# Shaping a nanobody against a Bacillaceae lipase

A tryptophan on a helix near the C-terminus is the landmark of this site on a Bacillaceae lipase. Around it lie valine and methionine side chains and, on a helix from the other end of the chain, a tyrosine, an aspartate and a lysine. The binder is a 122-residue nanobody (VHH). All structures and binding effects described here come from computation rather than experiment.

Target sequence: MMRIEPLFYRPLALDLLYACVLAYKQYAQGGTFDVPEGYRLIKSFKASAVGVQEWFGFILESDDSIVIAFRGTQSEADWIADARIRQRPYPYNQQAGLVHEGFLAVYESCRDEIFETYQSLTPKPLYITGHSLGGALAALHALDVATNASFPEVTMYNYGAPRVGDPQFVQTYTNLVSNSRCFVNTTDTVPKIPPKRLYSPSTKQTIYYDQDPLQLSFTIQTGSTIGNHNPQTYSVGIWMMSDYPILVQK

Starting nanobody: QVQLQESGGGLVQAGGSLRLSCAASGTLNSNSIAGWYRQAPGKERELVAGITYDGISDYADSVKGRFTISRDNAKNTVYLQMNSLKPEDTAVYYCAVLQFQLFGLSFSYDYWGQGTQVTVSS

Predicted starting complex, target first:
Amino acid sequence: MMRIEPLFYRPLALDLLYACVLAYKQYAQGGTFDVPEGYRLIKSFKASAVGVQEWFGFILESDDSIVIAFRGTQSEADWIADARIRQRPYPYNQQAGLVHEGFLAVYESCRDEIFETYQSLTPKPLYITGHSLGGALAALHALDVATNASFPEVTMYNYGAPRVGDPQFVQTYTNLVSNSRCFVNTTDTVPKIPPKRLYSPSTKQTIYYDQDPLQLSFTIQTGSTIGNHNPQTYSVGIWMMSDYPILVQK
Amino acid sequence: QVQLQESGGGLVQAGGSLRLSCAASGTLNSNSIAGWYRQAPGKERELVAGITYDGISDYADSVKGRFTISRDNAKNTVYLQMNSLKPEDTAVYYCAVLQFQLFGLSFSYDYWGQGTQVTVSS
Repeated sequence: MMRIEPLFYRPLALDLLYACVLAYKQYAQGGTFDVPEGYRLIKSFKASAVGVQEWFGFILESDDSIVIAFRGTQSEADWIADARIRQRPYPYNQQAGLVHEGFLAVYESCRDEIFETYQSLTPKPLYITGHSLGGALAALHALDVATNASFPEVTMYNYGAPRVGDPQFVQTYTNLVSNSRCFVNTTDTVPKIPPKRLYSPSTKQTIYYDQDPLQLSFTIQTGSTIGNHNPQTYSVGIWMMSDYPILVQK
Repeated sequence: QVQLQESGGGLVQAGGSLRLSCAASGTLNSNSIAGWYRQAPGKERELVAGITYDGISDYADSVKGRFTISRDNAKNTVYLQMNSLKPEDTAVYYCAVLQFQLFGLSFSYDYWGQGTQVTVSS
């Protein structure tokens, strides 16, 4: 069954981007942040990045929705460079191929606490989001939820996210996480790394990365790599971009 | 909670310039985006420029290189400098502010001015 829908829901995209900003504020403020009106904080969670536990996001609940946001970090380029491109089998779906080892390690460090938290909640539509590294964690989480949890609806919107896994991961993700939108500034370098194809001399193997074929893009050149990756740049870019109607299958 | 008042419209010859101003009566928070829409008779409203609180801007293709959006947060005012004006720029120009409403699916916090007429004669 086919119906006409917007390419994306702009109010949702901007609200979820603001949730990503709140995750940065949570970290900067030592675990606290202003919880939006109509929501309550269910869980603040930490994750282990480079062996240190840090605030990495939160779960919010309203009468009709649950929102999880994963934090990014300005050091994502260092995470993606050279020796940090190694891959491991995705452990939460046997069909899902290989994913970035570093991103998976961060996700694994908080995954069980998040799933334990979900067991205490009444099922509602779930919204998963993240910017930068947090966008990679959001994708890992969305597939895990689609495979291993029972939410009536799962939506993932992420922003400036790097490539997470190999072509098999992307195929499995696309098949199971139908309500997914990846926003990209075309001048942002983070979504372009790791490269789609890369030879590892130490293992004598070619490493493959891919990305969701449906990326929603805009173009803003701020004159700096930091500016091109900034959530504020994404906010005005998303406000200005077209959400032209598309035909979708139910 | 925010009221917007545009000024600076008028009649101008093709190739001329105008500067529109938008004064806000309430405080705009650091998450707000300000912008300018225009609507010509019989046409749909078009977002032509937007700017973040920190000054990151974007433009519709039809005005890139000719229009410059700016904001003065101390004066709570947003500006649109329009250069090299063409007859097709003739429209009512509206100031708009979007303040993020977390987890609403509605832009019920969009604030709009009453509009200012810009007429570009050939």

Residues are numbered sequentially along each chain, not by an antibody scheme. Each step makes one mutation in the current lead, initially the starting nanobody, and is judged against that lead.

## Step 1: L102->S

L102->S, in CDR3, is expected to enhance affinity. The leucine rests against target D15 and P36, whereas the serine lies against target E37. Binder F103 loses a backbone hydrogen bond to D15 but gains contact with target Y18 and P36, and binder framework residue Y37 forms a hydrogen bond to the landmark tryptophan, W239.

A small polar residue may suit these acidic surroundings better than leucine, although the benefit could also come from the shifted contacts. This design becomes the current lead.

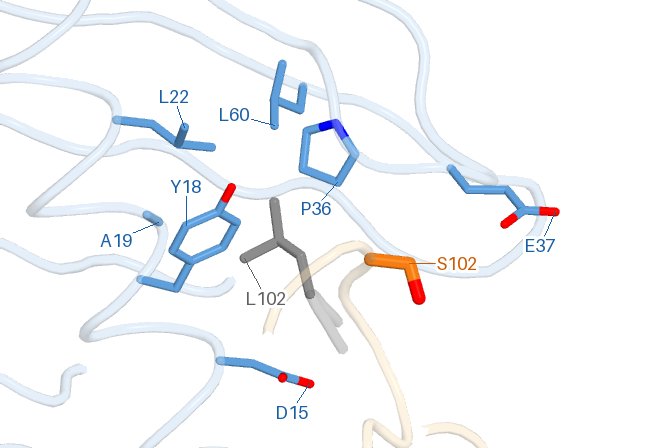
L102->S near target D15, P36 and E37, with the old side chain gray, the new one orange and target residues blue. Throughout, dashed lines are the polar contacts of just the one model drawn; the description keeps to bonds found in a majority of the models.

## Step 2: D54->G

With D54->G in CDR2, predicted affinity is essentially unchanged. Both residues only graze target Q232, so the aspartate has little to lose. Elsewhere, binder A96 gains contact with target W239, while binder S102 loses touch with target E37. The lead keeps D54.

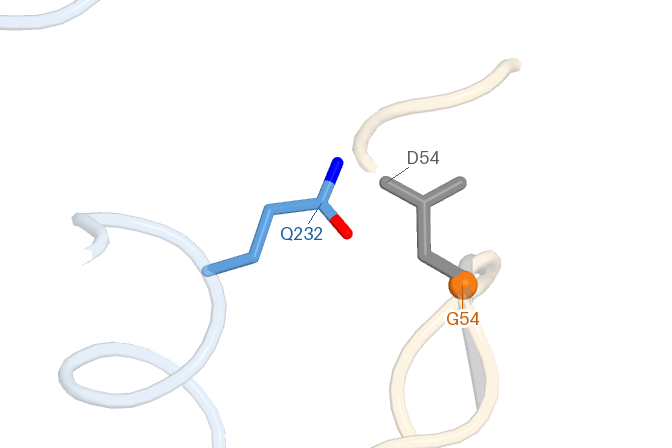
D54->G beside target Q232.

## Step 3: L98->I

The CDR3 mutation L98->I is predicted to bind about as well as the lead. Both isomers lie against target W239, suggesting that its indole ring accepts either shape of hydrocarbon. Leucine stays.

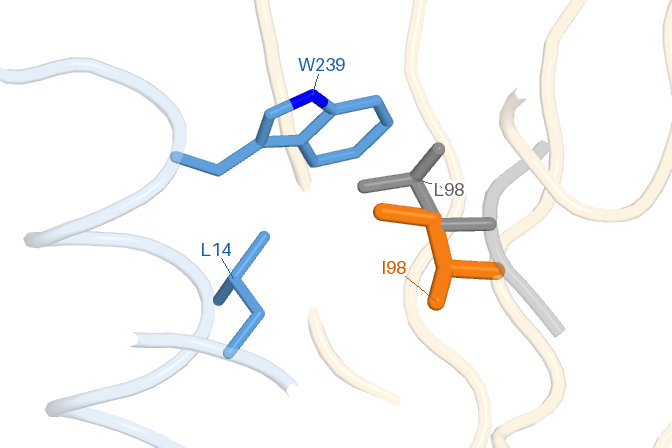
L98->I with target L14 and W239.

## Step 4: D58->I

D58->I, in CDR2, is expected to reduce affinity sharply. The aspartate sits against target I220 and M240, hydrophobic neighbours that might seem to favor isoleucine, yet the mutant yields no reliable model of the complex. The branched side chain may fit poorly, but the contacts do not establish a cause. D58 is retained.

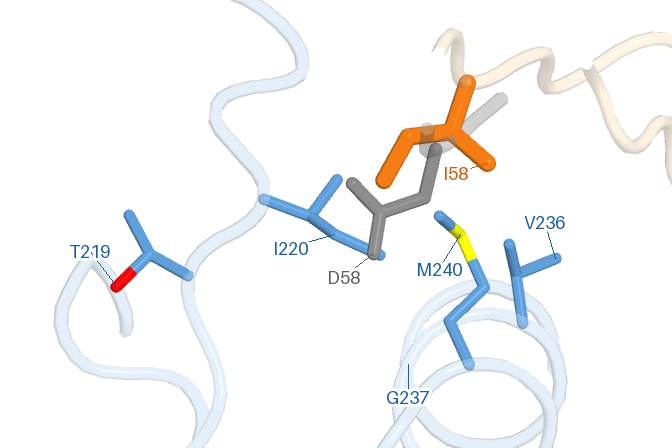
D58->I among target I220, V236 and M240.

## Step 5: G50->I

Predicted affinity falls steeply with G50->I in CDR2. The glycine lies just within reach of target V236, W239 and M240, and the mutant cannot be placed on the lipase with confidence. The absence of a side chain probably lets the target helix approach closely, and isoleucine would crowd it. The mutation is discarded.

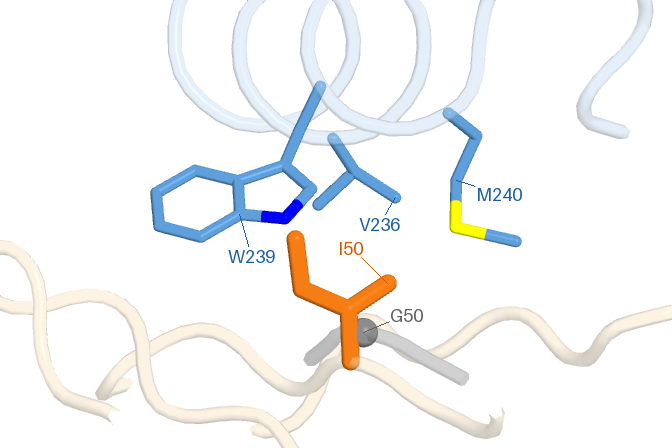
G50->I facing target V236, W239 and M240.

## Step 6: I33->L

I33->L, in CDR1, is predicted to boost binding. In the current lead, isoleucine contacts target S235 and W239. Leucine keeps both and also reaches V236, although binder G104 loses a backbone hydrogen bond to target D15.

Leucine branches one carbon farther from the backbone, which may fit this helical surface more closely at the same volume. L33 joins S102 in the current lead.

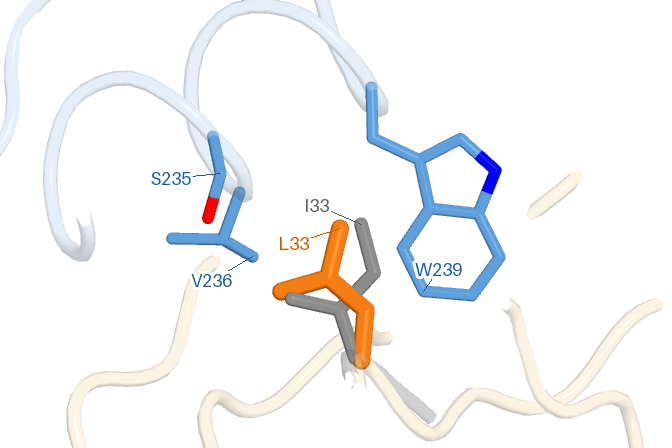
I33->L against target S235, V236 and W239.

## Step 7: S106->R

S106->R in CDR3 leaves predicted affinity about level. The serine's backbone hydrogen-bonds to target D15, while arginine makes only marginal contact with it. A nearby opposite charge does not guarantee a salt bridge, and none appears here. The lead keeps S106.

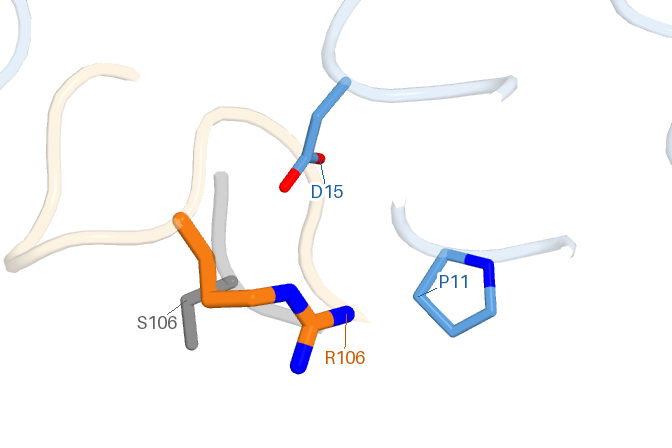
S106->R near target P11 and D15.

## Step 8: G35->L

The CDR1 mutation G35->L is predicted to bind far worse. Glycine just brushes target W239, and with leucine no dependable binding arrangement emerges. As at position 50, the apparent gap may be space that the target needs. Glycine stays.

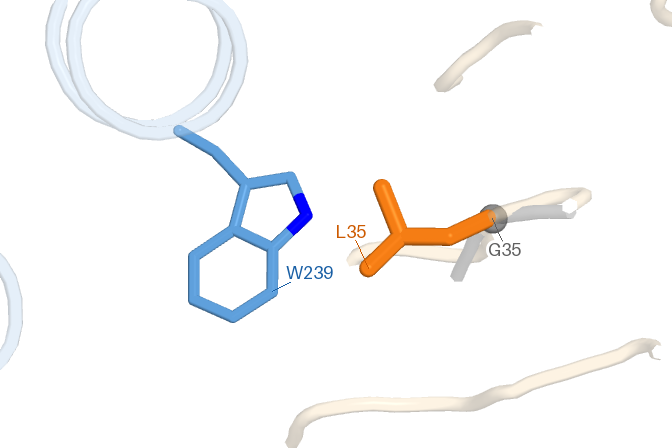
G35->L beside target W239.

## Step 9: L98->Q

L98->Q is expected to reduce affinity. Leucine's packing against target W239 gives way to glancing contacts with W239 and L14. Since isoleucine is tolerated here, the likely difficulty is that a polar amide covers the indole less well than a hydrocarbon does. The lead is unchanged.

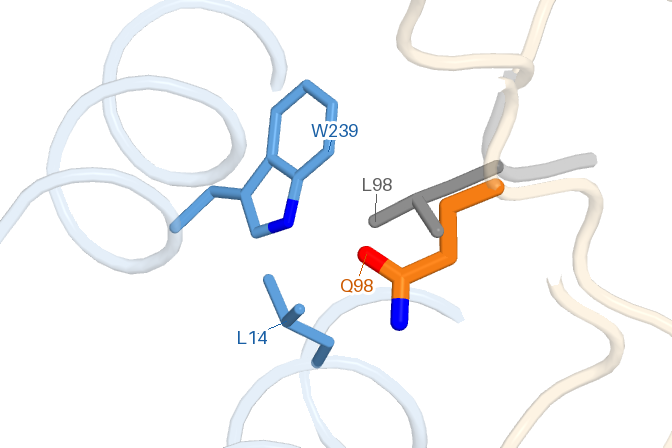
L98->Q near target L14 and W239.

## Step 10: N31->D

Predicted affinity increases with N31->D in CDR1. Asparagine lies against target Y18 and hydrogen-bonds to target Q232. Aspartate gives up the Q232 bond but keeps the Y18 packing, adding a hydrogen bond to Y18 and a salt bridge with target K25.

The two side chains are nearly the same size, so the negative charge and its new partners are the probable source of the gain. The current lead now carries D31, L33 and S102.

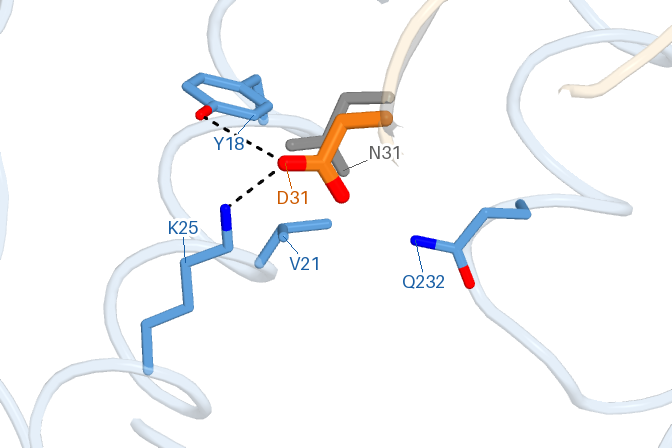
N31->D among target Y18, K25 and Q232.

## Step 11: Y59->D

Y59->D, in CDR2, has little effect on predicted binding. Tyrosine and aspartate each skim target M240, so the position appears peripheral. The mutation is not carried forward.

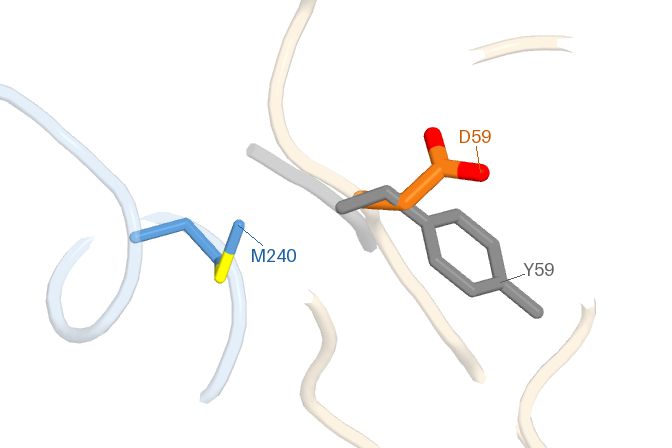
Y59->D near target M240.

## Step 12: D31->R

D31->R is predicted to diminish binding greatly. Arginine still rests on target Y18, but the hydrogen bond and the salt bridge with target K25 disappear. Binder Y37 also loses its bond and packing with target W239, binder I56 moves from target T222 to Q232, and binder F103 picks up target L60 and V67.

Position 31 thus ranks negative above neutral above positive, consistent with attraction to or repulsion from K25. Arginine's bulk may add to the disruption. D31 remains.

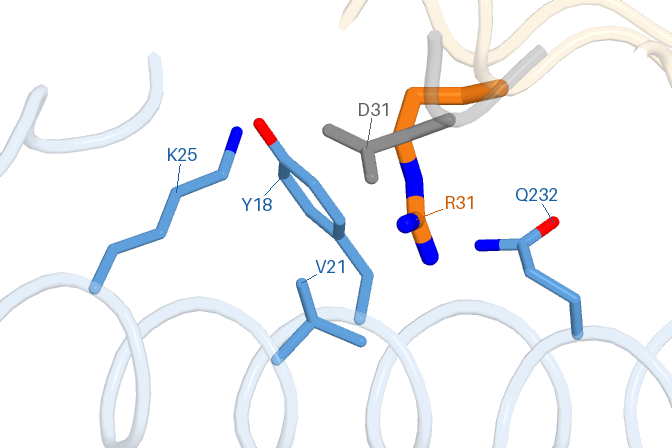
D31->R with target Y18, K25 and Q232.

## Step 13: F100->M

With F100->M in CDR3, the nanobody is predicted to bind much as before. Phenylalanine covers target L14 and Y18. Methionine loses L14 but stays against Y18 and adds a backbone hydrogen bond to it, while binder F103 gains contact with target L60. These changes may offset one another. The lead keeps F100.

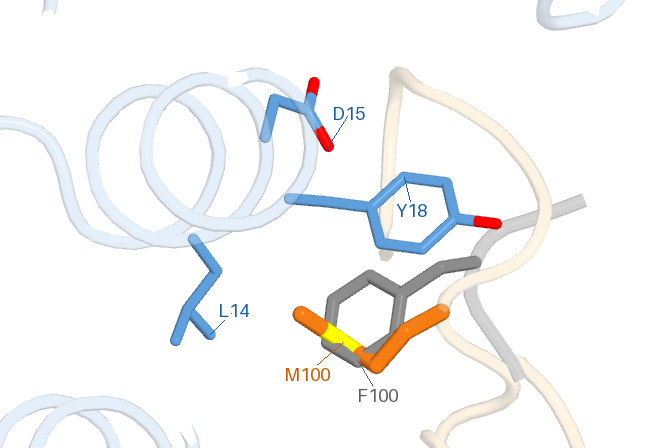
F100->M beside target L14, D15 and Y18.

## Step 14: Y59->I

Predicted affinity holds steady with Y59->I. Isoleucine, like tyrosine, makes only slight contact with target M240. Aromatic, acidic and aliphatic residues all fare alike here, which supports a peripheral role. Y59 stays.

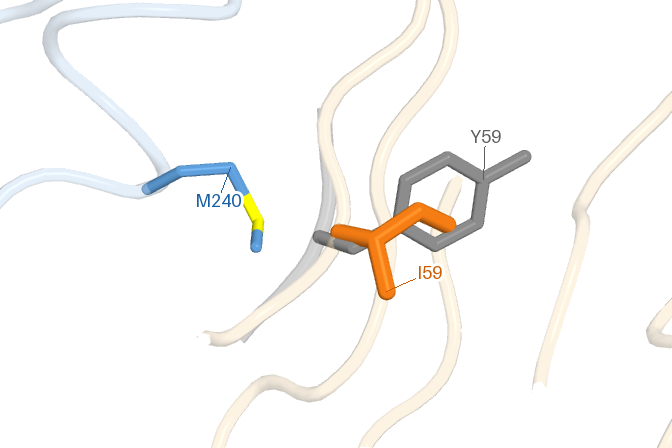
Y59->I near target M240.

## Step 15: L98->A

Predicted affinity decreases with L98->A. Unlike leucine, which lies against target W239, alanine makes no persistent contact with the lipase. Binder Y37 loses its packing and hydrogen bond with W239 as well. Taken with the isoleucine and glutamine results, this suggests that position 98 needs both bulk and nonpolar character. L98 is retained.

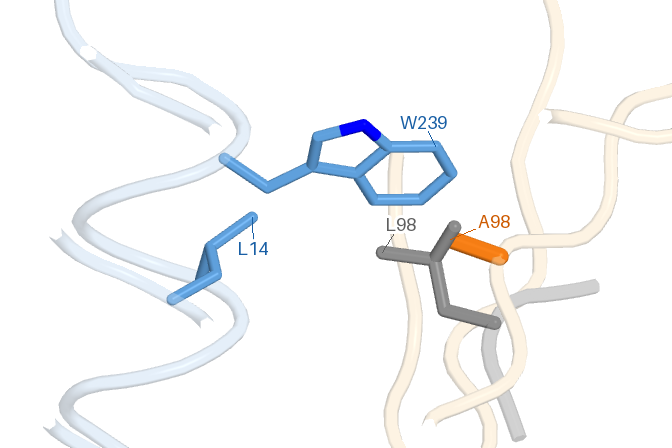
L98->A with target L14 and W239.

## Step 16: Y109->N

Y109->N, in CDR3, is expected to leave affinity roughly the same. Tyrosine both packs against and hydrogen-bonds to target W239, whereas asparagine has no lasting target contact. The contacts do not explain why this loss costs so little. The lead keeps Y109.

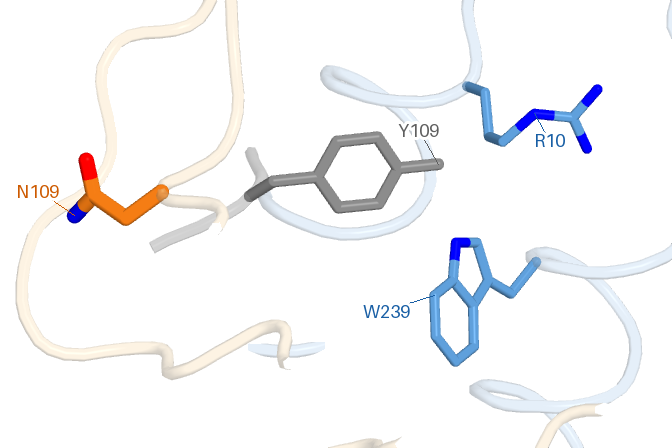
Y109->N near target R10 and W239.

## Step 17: S102->N

S102->N makes no appreciable difference to predicted binding. Serine lies against target E37, while asparagine only lightly touches E37 and D15. Their similar performance suggests that a small polar residue matters more here than that particular contact. S102 stays.

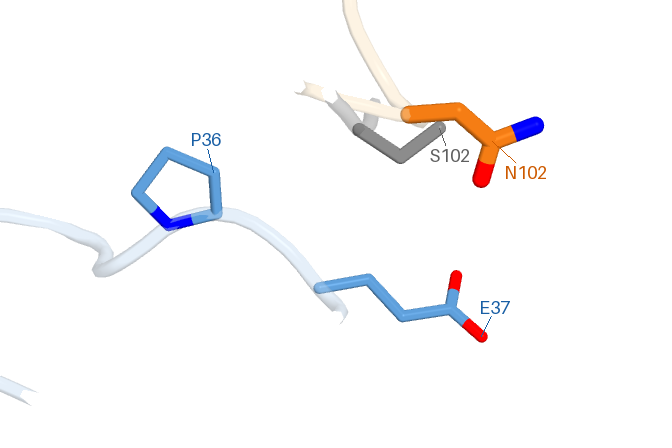
S102->N beside target P36 and E37.

## The resulting design

The best design combines L102->S, I33->L and N31->D. It is predicted to bind far better than the starting nanobody, and its interface is modelled with confidence.

Final nanobody: QVQLQESGGGLVQAGGSLRLSCAASGTLNSDSLAGWYRQAPGKERELVAGITYDGISDYADSVKGRFTISRDNAKNTVYLQMNSLKPEDTAVYYCAVLQFQSFGLSFSYDYWGQGTQVTVSS

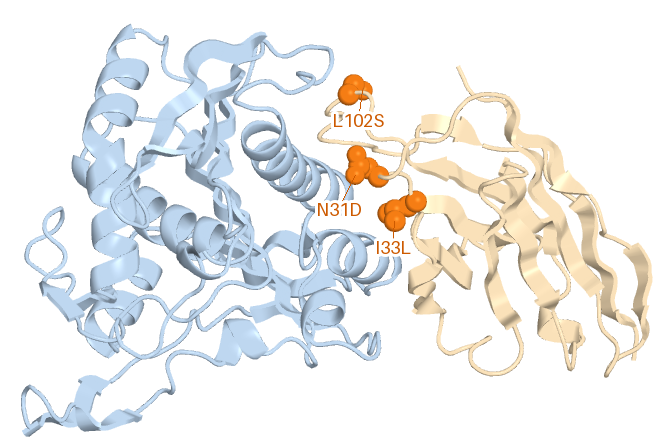
The whole complex, with the target pale blue, the binder pale orange and side chains that differ from the start as orange spheres.

## What this target wants from a binder

The predictions favor close, largely nonpolar packing around target W239. Binder L33, Y37, L47, L98 and Y109 surround it, with both tyrosines also forming hydrogen bonds, although Y109 appears replaceable. Leucine is preferred to isoleucine at position 33. Either serves at 98, where glutamine and alanine lower predicted affinity.

On the target's N-terminal helix, the predictions favor aspartate at binder position 31 to engage Y18 and K25, and phenylalanine or methionine at 100 to cover Y18. In the final model, binder F103 packs against target D15, A19, P36 and Y39, while the backbones of binder G104 and L105 bond to D15, though none of these three binder residues is tested by mutation. Next to them, position 102 favors a small polar side chain.

The largest predicted losses come from arginine at binder position 31, bulky replacements for G35 or G50, and isoleucine in place of D58, so these are the changes to avoid. The mutations tried at binder positions 54, 59 and 106 make little predicted difference.